Interviewer: The target is a lipocalin-like domain-containing protein from Pedobacter, possibly just one domain of it: MKKQLTFATMLLLFMAGIATGCKKETGADRSLKKKIEGKWQVSKVETTIEGTAMTTYTGIPTDFFEFRNDDNDQVEVSIGAQRTLGTYATLANDDLNLSLSGKILKSVVNTITDNKFEFTATVEGSSPKEVRKYYLSR

The starting binder is a nanobody, numbered sequentially rather than by an antibody scheme: EVQLVESGGGVVQPGGSLRLSCVASRIIFSIRLMAWYRQTPGNQRDWLATINRKGFADYADSVKGRFTVSRDNAKNTVYLQMNSLRPEDTALYYCRDLYRDYWGQGTLVTVSS

Co-folded model of the target and the binder:
């Protein structure tokens, strides 16, 4: 009787720990979401197409990313004259996927602070491979 | 372990319709960014559509207006309604969880007369 009660108690605690702590989809992948919410100015975008030299786009004051804080997982992007409303998902490893303008940007977060957000995005399915490094600030 | 299982594939005549389903298990489906892809022999998988947890959807130009992605969070299921099917839509169709980068095994769609 002692062992069965202890086992049941340990099982409940163990299941609760498993539900909150491991590879389960918990709030851990939402910590990046809190950090990136809001508006960011685009400082520059570096683009590398495989087999070619890197090119640089310098941001202008009207360029932005806005990760909307309305819990709809939407991001609005304005670069140059183009505006796009897309979606995003933060990953368990604190990386980022964006769905914008009919493309998936598989992204690795390089820097995230209160006033800098830099990430490297691979344009999925691009051939030759296209990689973009975004430098955002606020 | 996590599973994404596609179904609803089959043989259909040009101009016909099919509805694909992808049932997810062992994930918190309601928070997922889900997508549909297809693959023809000798080619990489092509993105078709994405749907976020709130039902916002986006489509590849090649299927826009013919295909509709939807989801039922209570059933852990994402759907692809395919209308006005063409022979070039013949492919293996995959669902994908873009949140964790999981893939299904695929369901075959054949469009032929």
């Amino acid at each position: 009787m002692k062992k069965q009660l202890t086992f049941a108690t340990m099982l409940l605690l163990f299941m609760a720990g498993i539900a909150t702590g491991c590879k389960k989809e918990t709030g851990a992948d939402r910590s990046l979401k809190k950090k990136i919410e809001g508006k960011w100015q685009v400082s520059k975008v570096e683009t590398t197409i495989e087999g070619t030299a890197m090119t640089t786009y310098t941001g202008i004051p009207t360029d932005f990313f806005e990760f909307r804080n309305d819990d709809n997982d939407q991001v609005e992007v304005s670069i140059g004259a183009q505006r796009t409303l897309g979606t995003y998902a933060t990953l368990a490893n604190d990386d980022l996927n964006l769905s914008l303008s009919g493309k998936i940007l598989k992204s690795v977060v390089n820097t995230i602070t209160d006033n800098k957000f830099e990430f490297t995005a691979t344009v999925e399915g691009s051939s030759p491979k296209e990689v973009r490094k975004y430098y955002l600030s606020r | 372990e996590v599973q994404l299982v596609e179904s609803g594939g089959g043989v259909v005549q040009p101009g016909g319709s099919l509805r694909l389903s992808c049932v997810a298990s062992r994930i918190i489906f309601s928070i997922r960014l889900m997508a549909w892809y297809r693959q023809t022999p000798g080619n990489q998988r092509d993105w078709l559509a994405t749907i976020n947890r709130k039902g916002f959807a986006d489509y590849a130009d090649s299927v826009k207006g013919r295909f509709t992605v939807s989801r039922d969070n209570a059933k852990n299921t994402v759907y692809l309604q395919m209308n006005s099917l063409r022979p070039e839509d013949t492919a293996l169709y995959y669902c994908r969880d873009l949140y964790r980068d999981y893939w299904g095994q695929g369901t075959l769609v054949t469009v032929s007369s």

Where does it sit?

Designer: Across the target's strands and adjoining loops. The binder's CDR2 meets a loop bearing D71, N72 and D73. Its L33 and T50 lie against target strand residues A89 and S99, and its CDR3 reaches target N97, I104 and K106. From the framework, W47 covers target G102 and I104, while Y37 joins CDR3's R96 in engaging target E124. All structures and outcomes here come from computer prediction, not laboratory measurement.

Interviewer: Begin with F56I, in CDR2.

Designer: It is predicted to bind better and becomes the running best. Phenylalanine only grazes target Q74 and T87, whereas the compact, branched isoleucine nestles against T87. The binder also repositions, giving its Y99 a backbone hydrogen bond to target A92 but costing its R53 the salt bridge to target D71. The benefit may come from that overall fit.

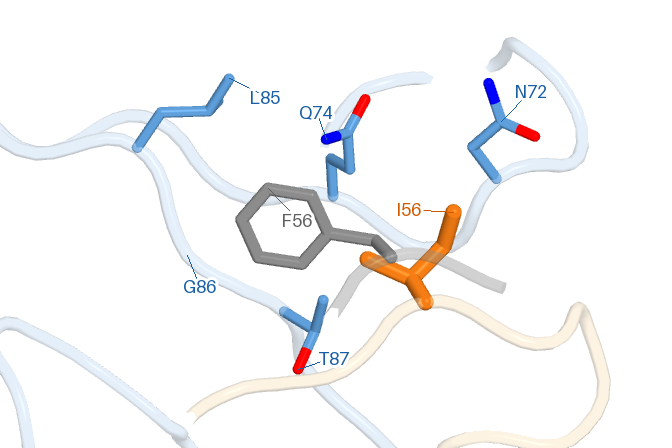
F56I near target Q74 and T87, with the old side chain gray, the new one orange and target residues blue. In every panel, a dashed line is a polar contact in that particular model; the description keeps to bonds found in a majority of the models.

Interviewer: What about adding T50L in CDR2 and Y99N in CDR3?

Designer: A predicted gain, so both carry forward. Like threonine, L50 only brushes target S99 and I104, though it also reaches T87. N99 gives up tyrosine's packing against target L91 and A92 and the backbone bond to A92. The binder shifts, and its R53 and K54 both form salt bridges with target D71. That charge pairing may explain the result, but neither replacement can claim it alone.

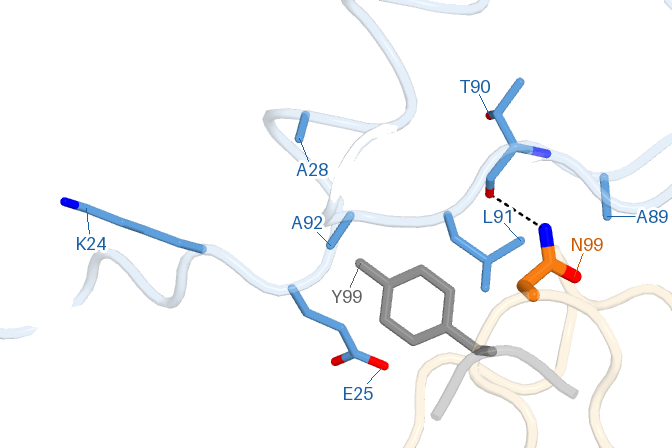
Y99N beside target A89, T90, L91 and A92.

Interviewer: And N52H, in CDR2?

Designer: Predicted affinity decreases sharply. Asparagine hydrogen-bonds to the backbone of target N72. Histidine keeps that bond and adds bonds to target D71 and D73, but binder K54 loses its packing with target N72, and I56 with target Q74. The ring may displace its neighbors, though the contacts hardly account for so large a drop.

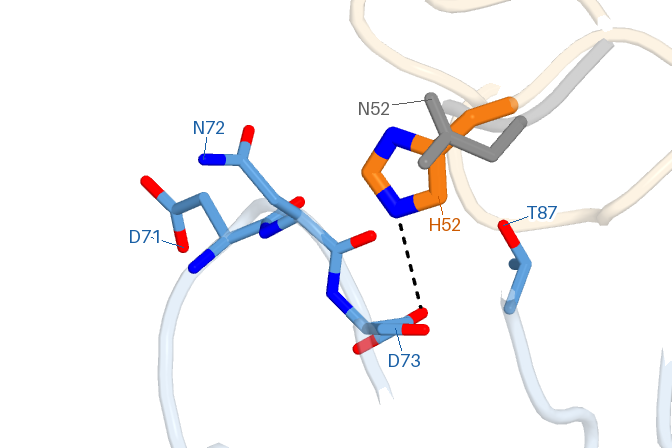
N52H near target D71, N72 and D73, with the old binder laid onto the new pose.

Interviewer: Take I27D in CDR1 with D101Y in CDR3.

Designer: This mutant is expected to be a weaker binder. Position 27 makes no lasting contact in either form. At 101, a hydrogen bond to target N97 gives way to a ring resting against target K106. The binder moves, and its R100 loses a salt bridge to target D29. Losing aspartate's polar contact is a plausible cause, but I27D could contribute.

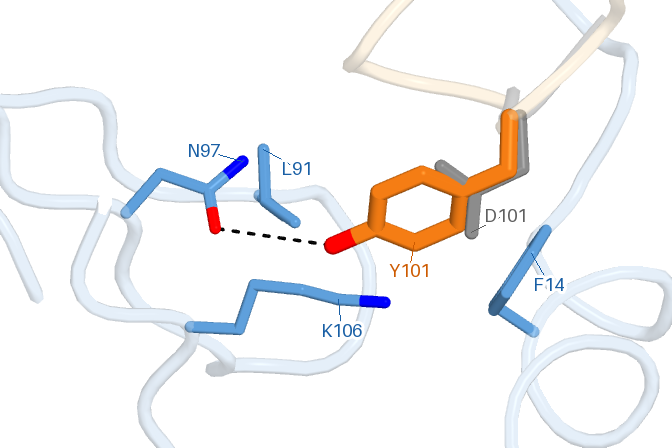
D101Y beside target L91, N97 and K106, with the old binder laid onto the new pose.

Interviewer: How does N52L fare?

Designer: It is predicted to bind much worse, with no reliable placement on the target. Leucine is close to asparagine in size, but its side chain cannot hydrogen-bond to the backbone of target N72. Together with histidine's result, that suggests the spot favors a small polar group.

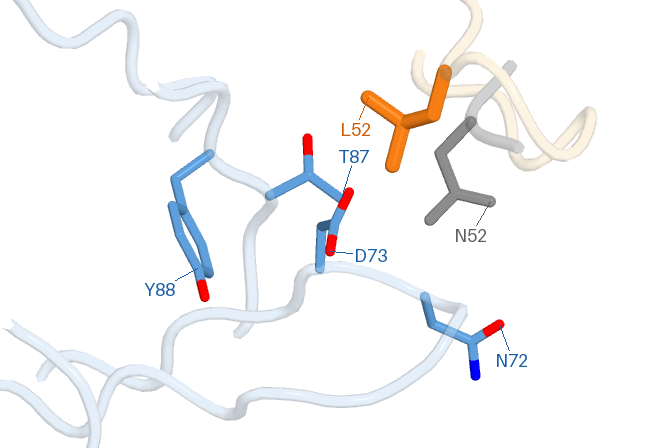
N52L near target N72, D73 and T87.

Interviewer: Suppose R53S in CDR2 is paired with N99Y.

Designer: That brings a large predicted loss, and the binder's position becomes uncertain. R53 forms salt bridges with target D71 and D73 and bonds to the D71 backbone; serine has neither its reach nor its charge. N99 only skims target A89, T90 and L91. I suspect the missing arginine, although the pair cannot establish that.

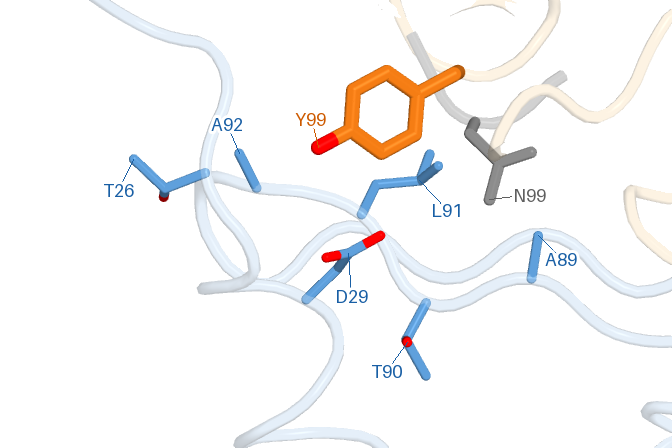
N99Y near target D29, T90, L91 and A92.

Interviewer: And R53S with D101G?

Designer: Again predicted affinity falls steeply, and no convincing complex emerges. Besides removing arginine from the target's acidic loop, this mutant deletes the side chain that hydrogen-bonds to target N97. Either could matter, but R53S is common to both of these pairs.

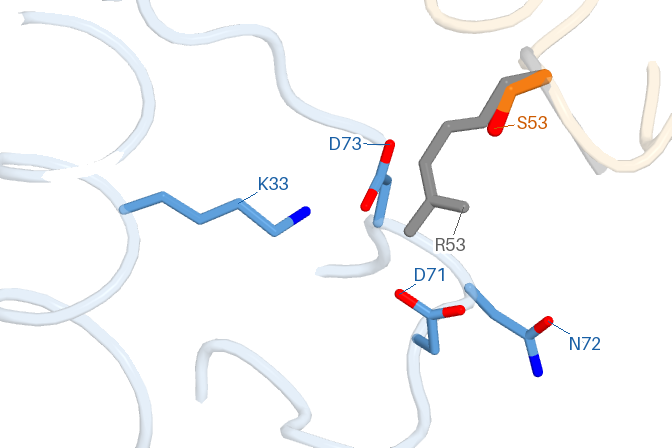
R53S near target D71, N72 and D73, with the mutant laid onto the earlier design's pose.

Interviewer: What does R53N do by itself?

Designer: It is expected to be a far weaker binder, again without a dependable pose. Now position 53 is isolated. Asparagine can form hydrogen bonds, but it is short and neutral, so polarity alone seems insufficient at target D71 and D73. Removing a positive charge near target K33 apparently doesn't compensate.

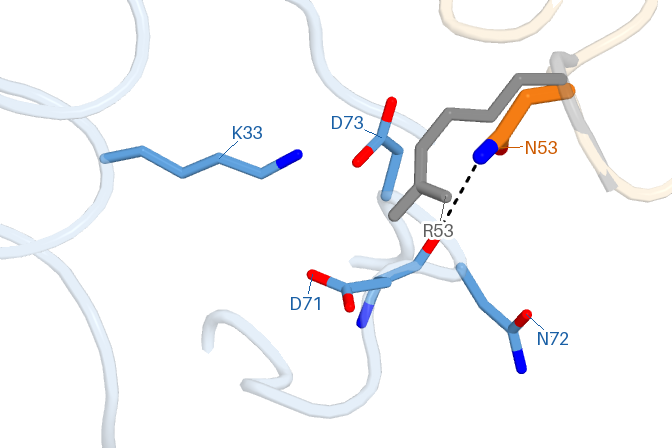
R53N with target K33, D71, N72 and D73.

Interviewer: Consider R32L in CDR1 with L50F.

Designer: The predicted loss is large, and the model cannot place the binder with confidence. R32 has only a glancing contact with target E25, as L50 does with target T87, S99 and I104. A rigid ring might crowd the strands, or arginine's charge might help near acidic residues, but such light contacts leave the cause open.

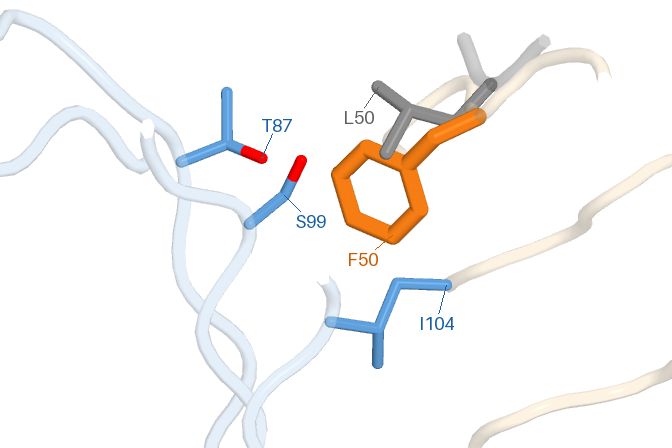
L50F beside target T87, S99 and I104.

Interviewer: What about I56F, restoring the original residue?

Designer: Predicted affinity increases, making this the running best. Here isoleucine lies against target N72 and Q74, while phenylalanine spreads over target Q74, L85, G86 and T87. Binder L33 and N52 also gain contacts with T87. The ring hardly engaged this surface at the start, so the repositioning that accompanies T50L and Y99N probably lets it lie across the strand. A position's preference can reverse with its surroundings.

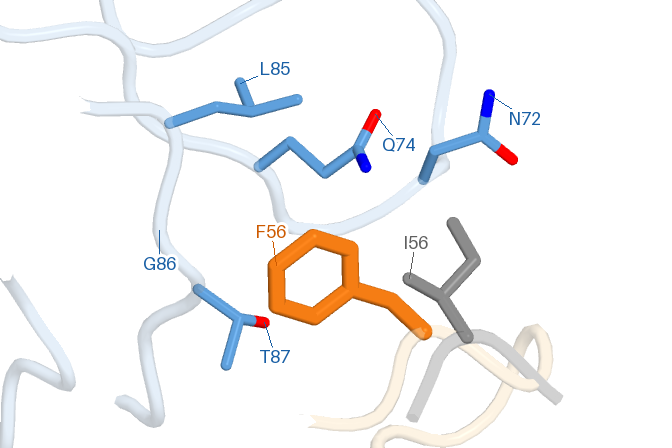
I56F with target Q74, L85, G86 and T87.

Interviewer: Then N99Y on its own?

Designer: It is predicted to bind worse, so asparagine stays. N99 now touches target A89 and hydrogen-bonds to the backbone of target T90. Tyrosine trades those for a bond to target D29 and packing with D29, T90 and L91. Despite new contacts elsewhere, binder L33 leaves target T87 and R100 leaves target A92. In this setting, the smaller residue seems to sit better against the strand.

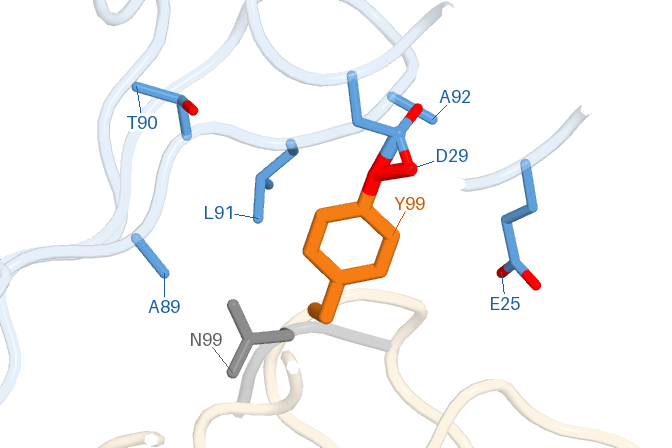
N99Y beside target D29, A89, T90 and L91.

Interviewer: How about L33N in CDR1 with R100Y in CDR3?

Designer: Expect a much weaker binder. L33 covers target T87 and A89, but asparagine keeps only A89, and Y100 scarcely reaches target A92, where arginine rested. The binder shifts, and its F56 slips off target L85. A polar amide may suit the methyl groups of T87 and A89 poorly, though the replacements aren't separated.

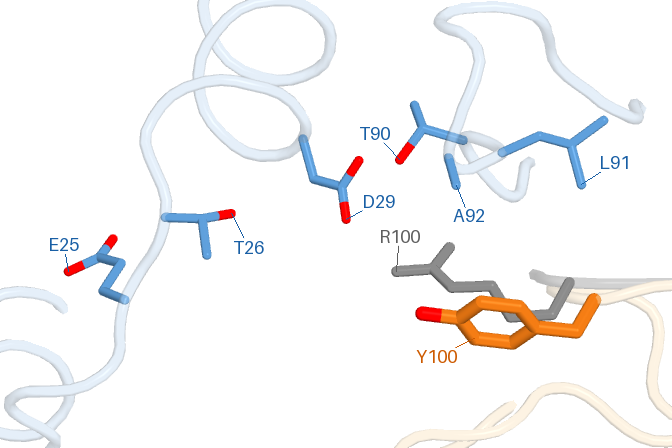
R100Y near target D29, L91 and A92.

Interviewer: And R53G?

Designer: A large predicted loss. Glycine makes no persistent contact, so arginine's salt bridges and packing with target D71 and D73 vanish, along with its backbone bond. Neighboring binder N52 also loses its hydrogen bond to target T87. As with asparagine, the likely problem is that nothing long and positive reaches into the loop.

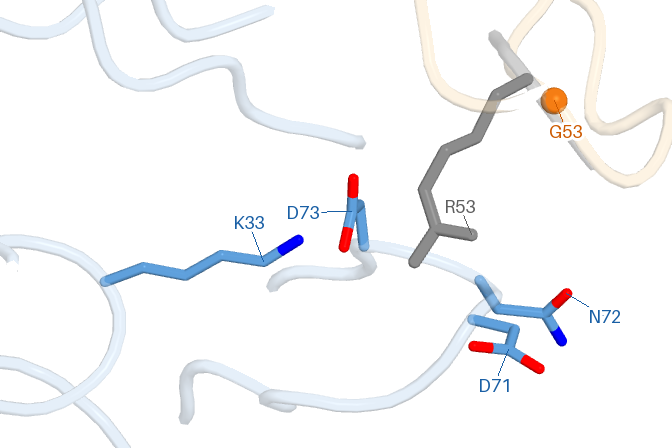
R53G with target D71, N72 and D73.

Interviewer: What happens with R100V?

Designer: Predicted affinity is essentially unchanged, and the running best keeps arginine. Valine gives up target A92 and just brushes L91, which binder D101 now leans against. Position 100 therefore seems to tolerate a small side chain. Curiously, binder R53 loses its salt bridges to target D71 and D73, so its value probably also lies in its packing and backbone bond.

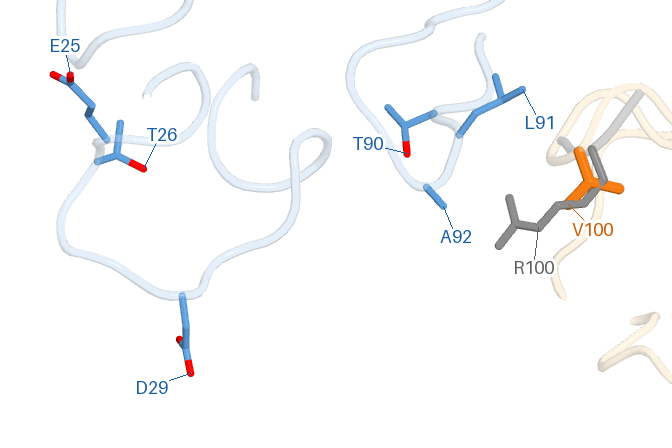
R100V near target D29, L91 and A92.

Interviewer: Take L33V together with D58E in CDR2.

Designer: This mutant is expected to be a stronger binder and becomes the running best. Valine keeps leucine's contacts with target T87 and A89 and adds D73. Aspartate barely reaches target S99 and G102; glutamate, one carbon longer, hydrogen-bonds to S99 and to both the side chain and backbone of target T87. Binder N52 loses its own bond to T87, and F56 its contact with target L85. Glutamate's reach is an attractive explanation, but valine may share the credit.

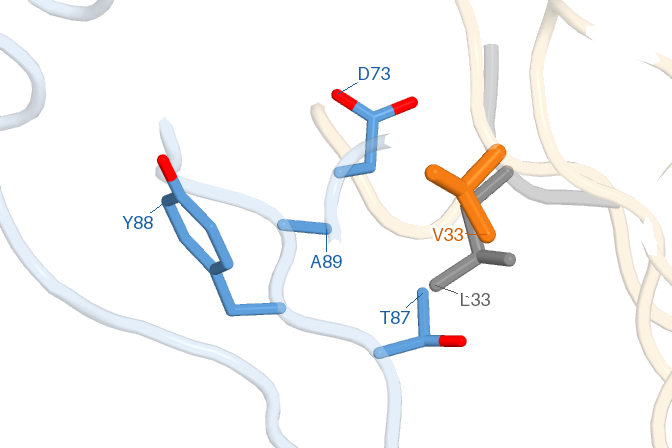
L33V beside target D73, T87 and A89.

Interviewer: What about L98Y and D101P, both in CDR3?

Designer: Predicted affinity drops heavily, and no trustworthy pose remains. L98 rests against target N97 and bonds to it through its own backbone. D101 also bonds to N97, touches target L91 and forms a salt bridge with target K106. Proline removes that charge and constrains the loop, while tyrosine adds bulk, so either could disrupt this cluster.

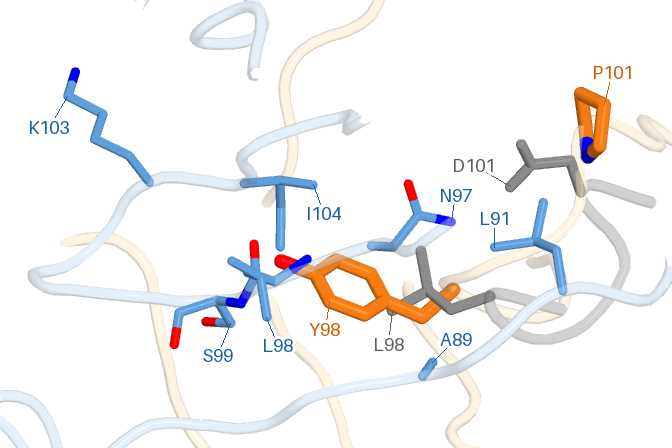
L98Y and D101P near target L91, N97 and I104, with the mutant laid onto the earlier design's pose.

Interviewer: And N52V with E58T?

Designer: The pair is predicted to bind worse. Valine fits against target N72, D73 and T87 but lacks asparagine's bond to the N72 backbone. Threonine only grazes target T87 and S99, losing glutamate's hydrogen bonds. Binder R53 also loses its bond to the target D71 backbone. The added packing seemingly cannot repay those polar contacts, though each replacement's share is unknown.

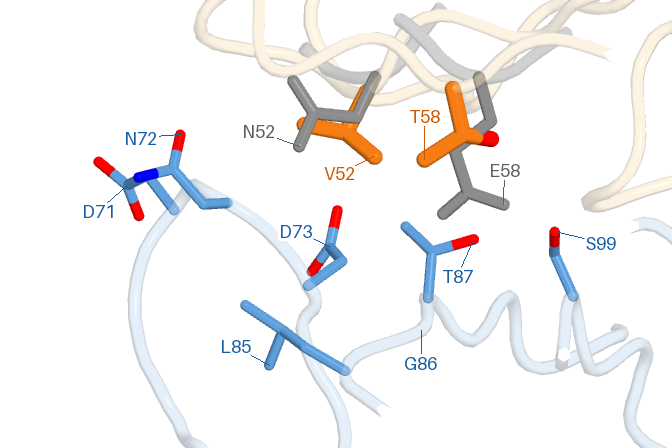
N52V and E58T with target N72, D73, T87 and S99.

Interviewer: Which design comes out best overall?

Designer: The one carrying L33V, T50L, D58E and Y99N, with position 56 back at phenylalanine. It is predicted to bind far better than the start, and its modelled interface is confident: EVQLVESGGGVVQPGGSLRLSCVASRIIFSIRVMAWYRQTPGNQRDWLALINRKGFAEYADSVKGRFTVSRDNAKNTVYLQMNSLRPEDTALYYCRDLNRDYWGQGTLVTVSS

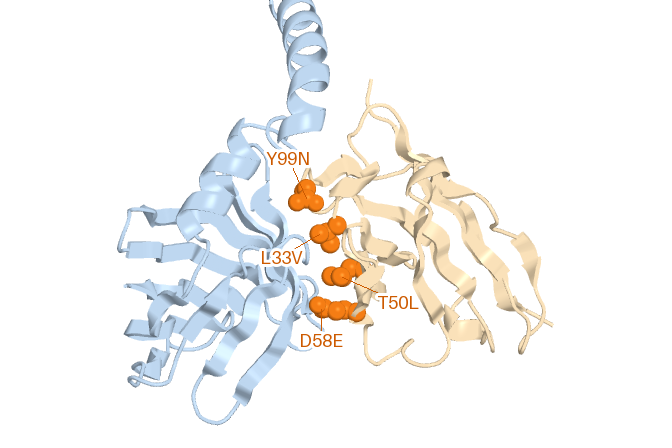
The whole final complex, with the target pale blue, the binder pale orange and side chains that differ from the start as orange spheres.

Interviewer: So what does this target want from a binder?

Designer: The predictions most clearly favor a long, positive arginine at binder position 53 and a small, polar asparagine at 52, both engaging the target's D71 to D73 loop. Along the strands they favor asparagine at 99, bonding to the target T90 backbone, and phenylalanine at 56, although that depends on the surrounding fit. With evidence only from pairs, they favor aliphatic residues at 33 and 50, a glutamate at 58 that reaches target T87 and S99, and keeping L98 and D101 by target N97 and K106. Binder Y37, W47 and R96 hold their contacts around target I104 and E124, but their alternatives are untested.

They disfavor short, neutral residues at 53, histidine or leucine at 52, and tyrosine at 99 once L50 and F56 are in place. Extra contacts alone are a poor guide, because a larger side chain can gain its own while its neighbors lose theirs.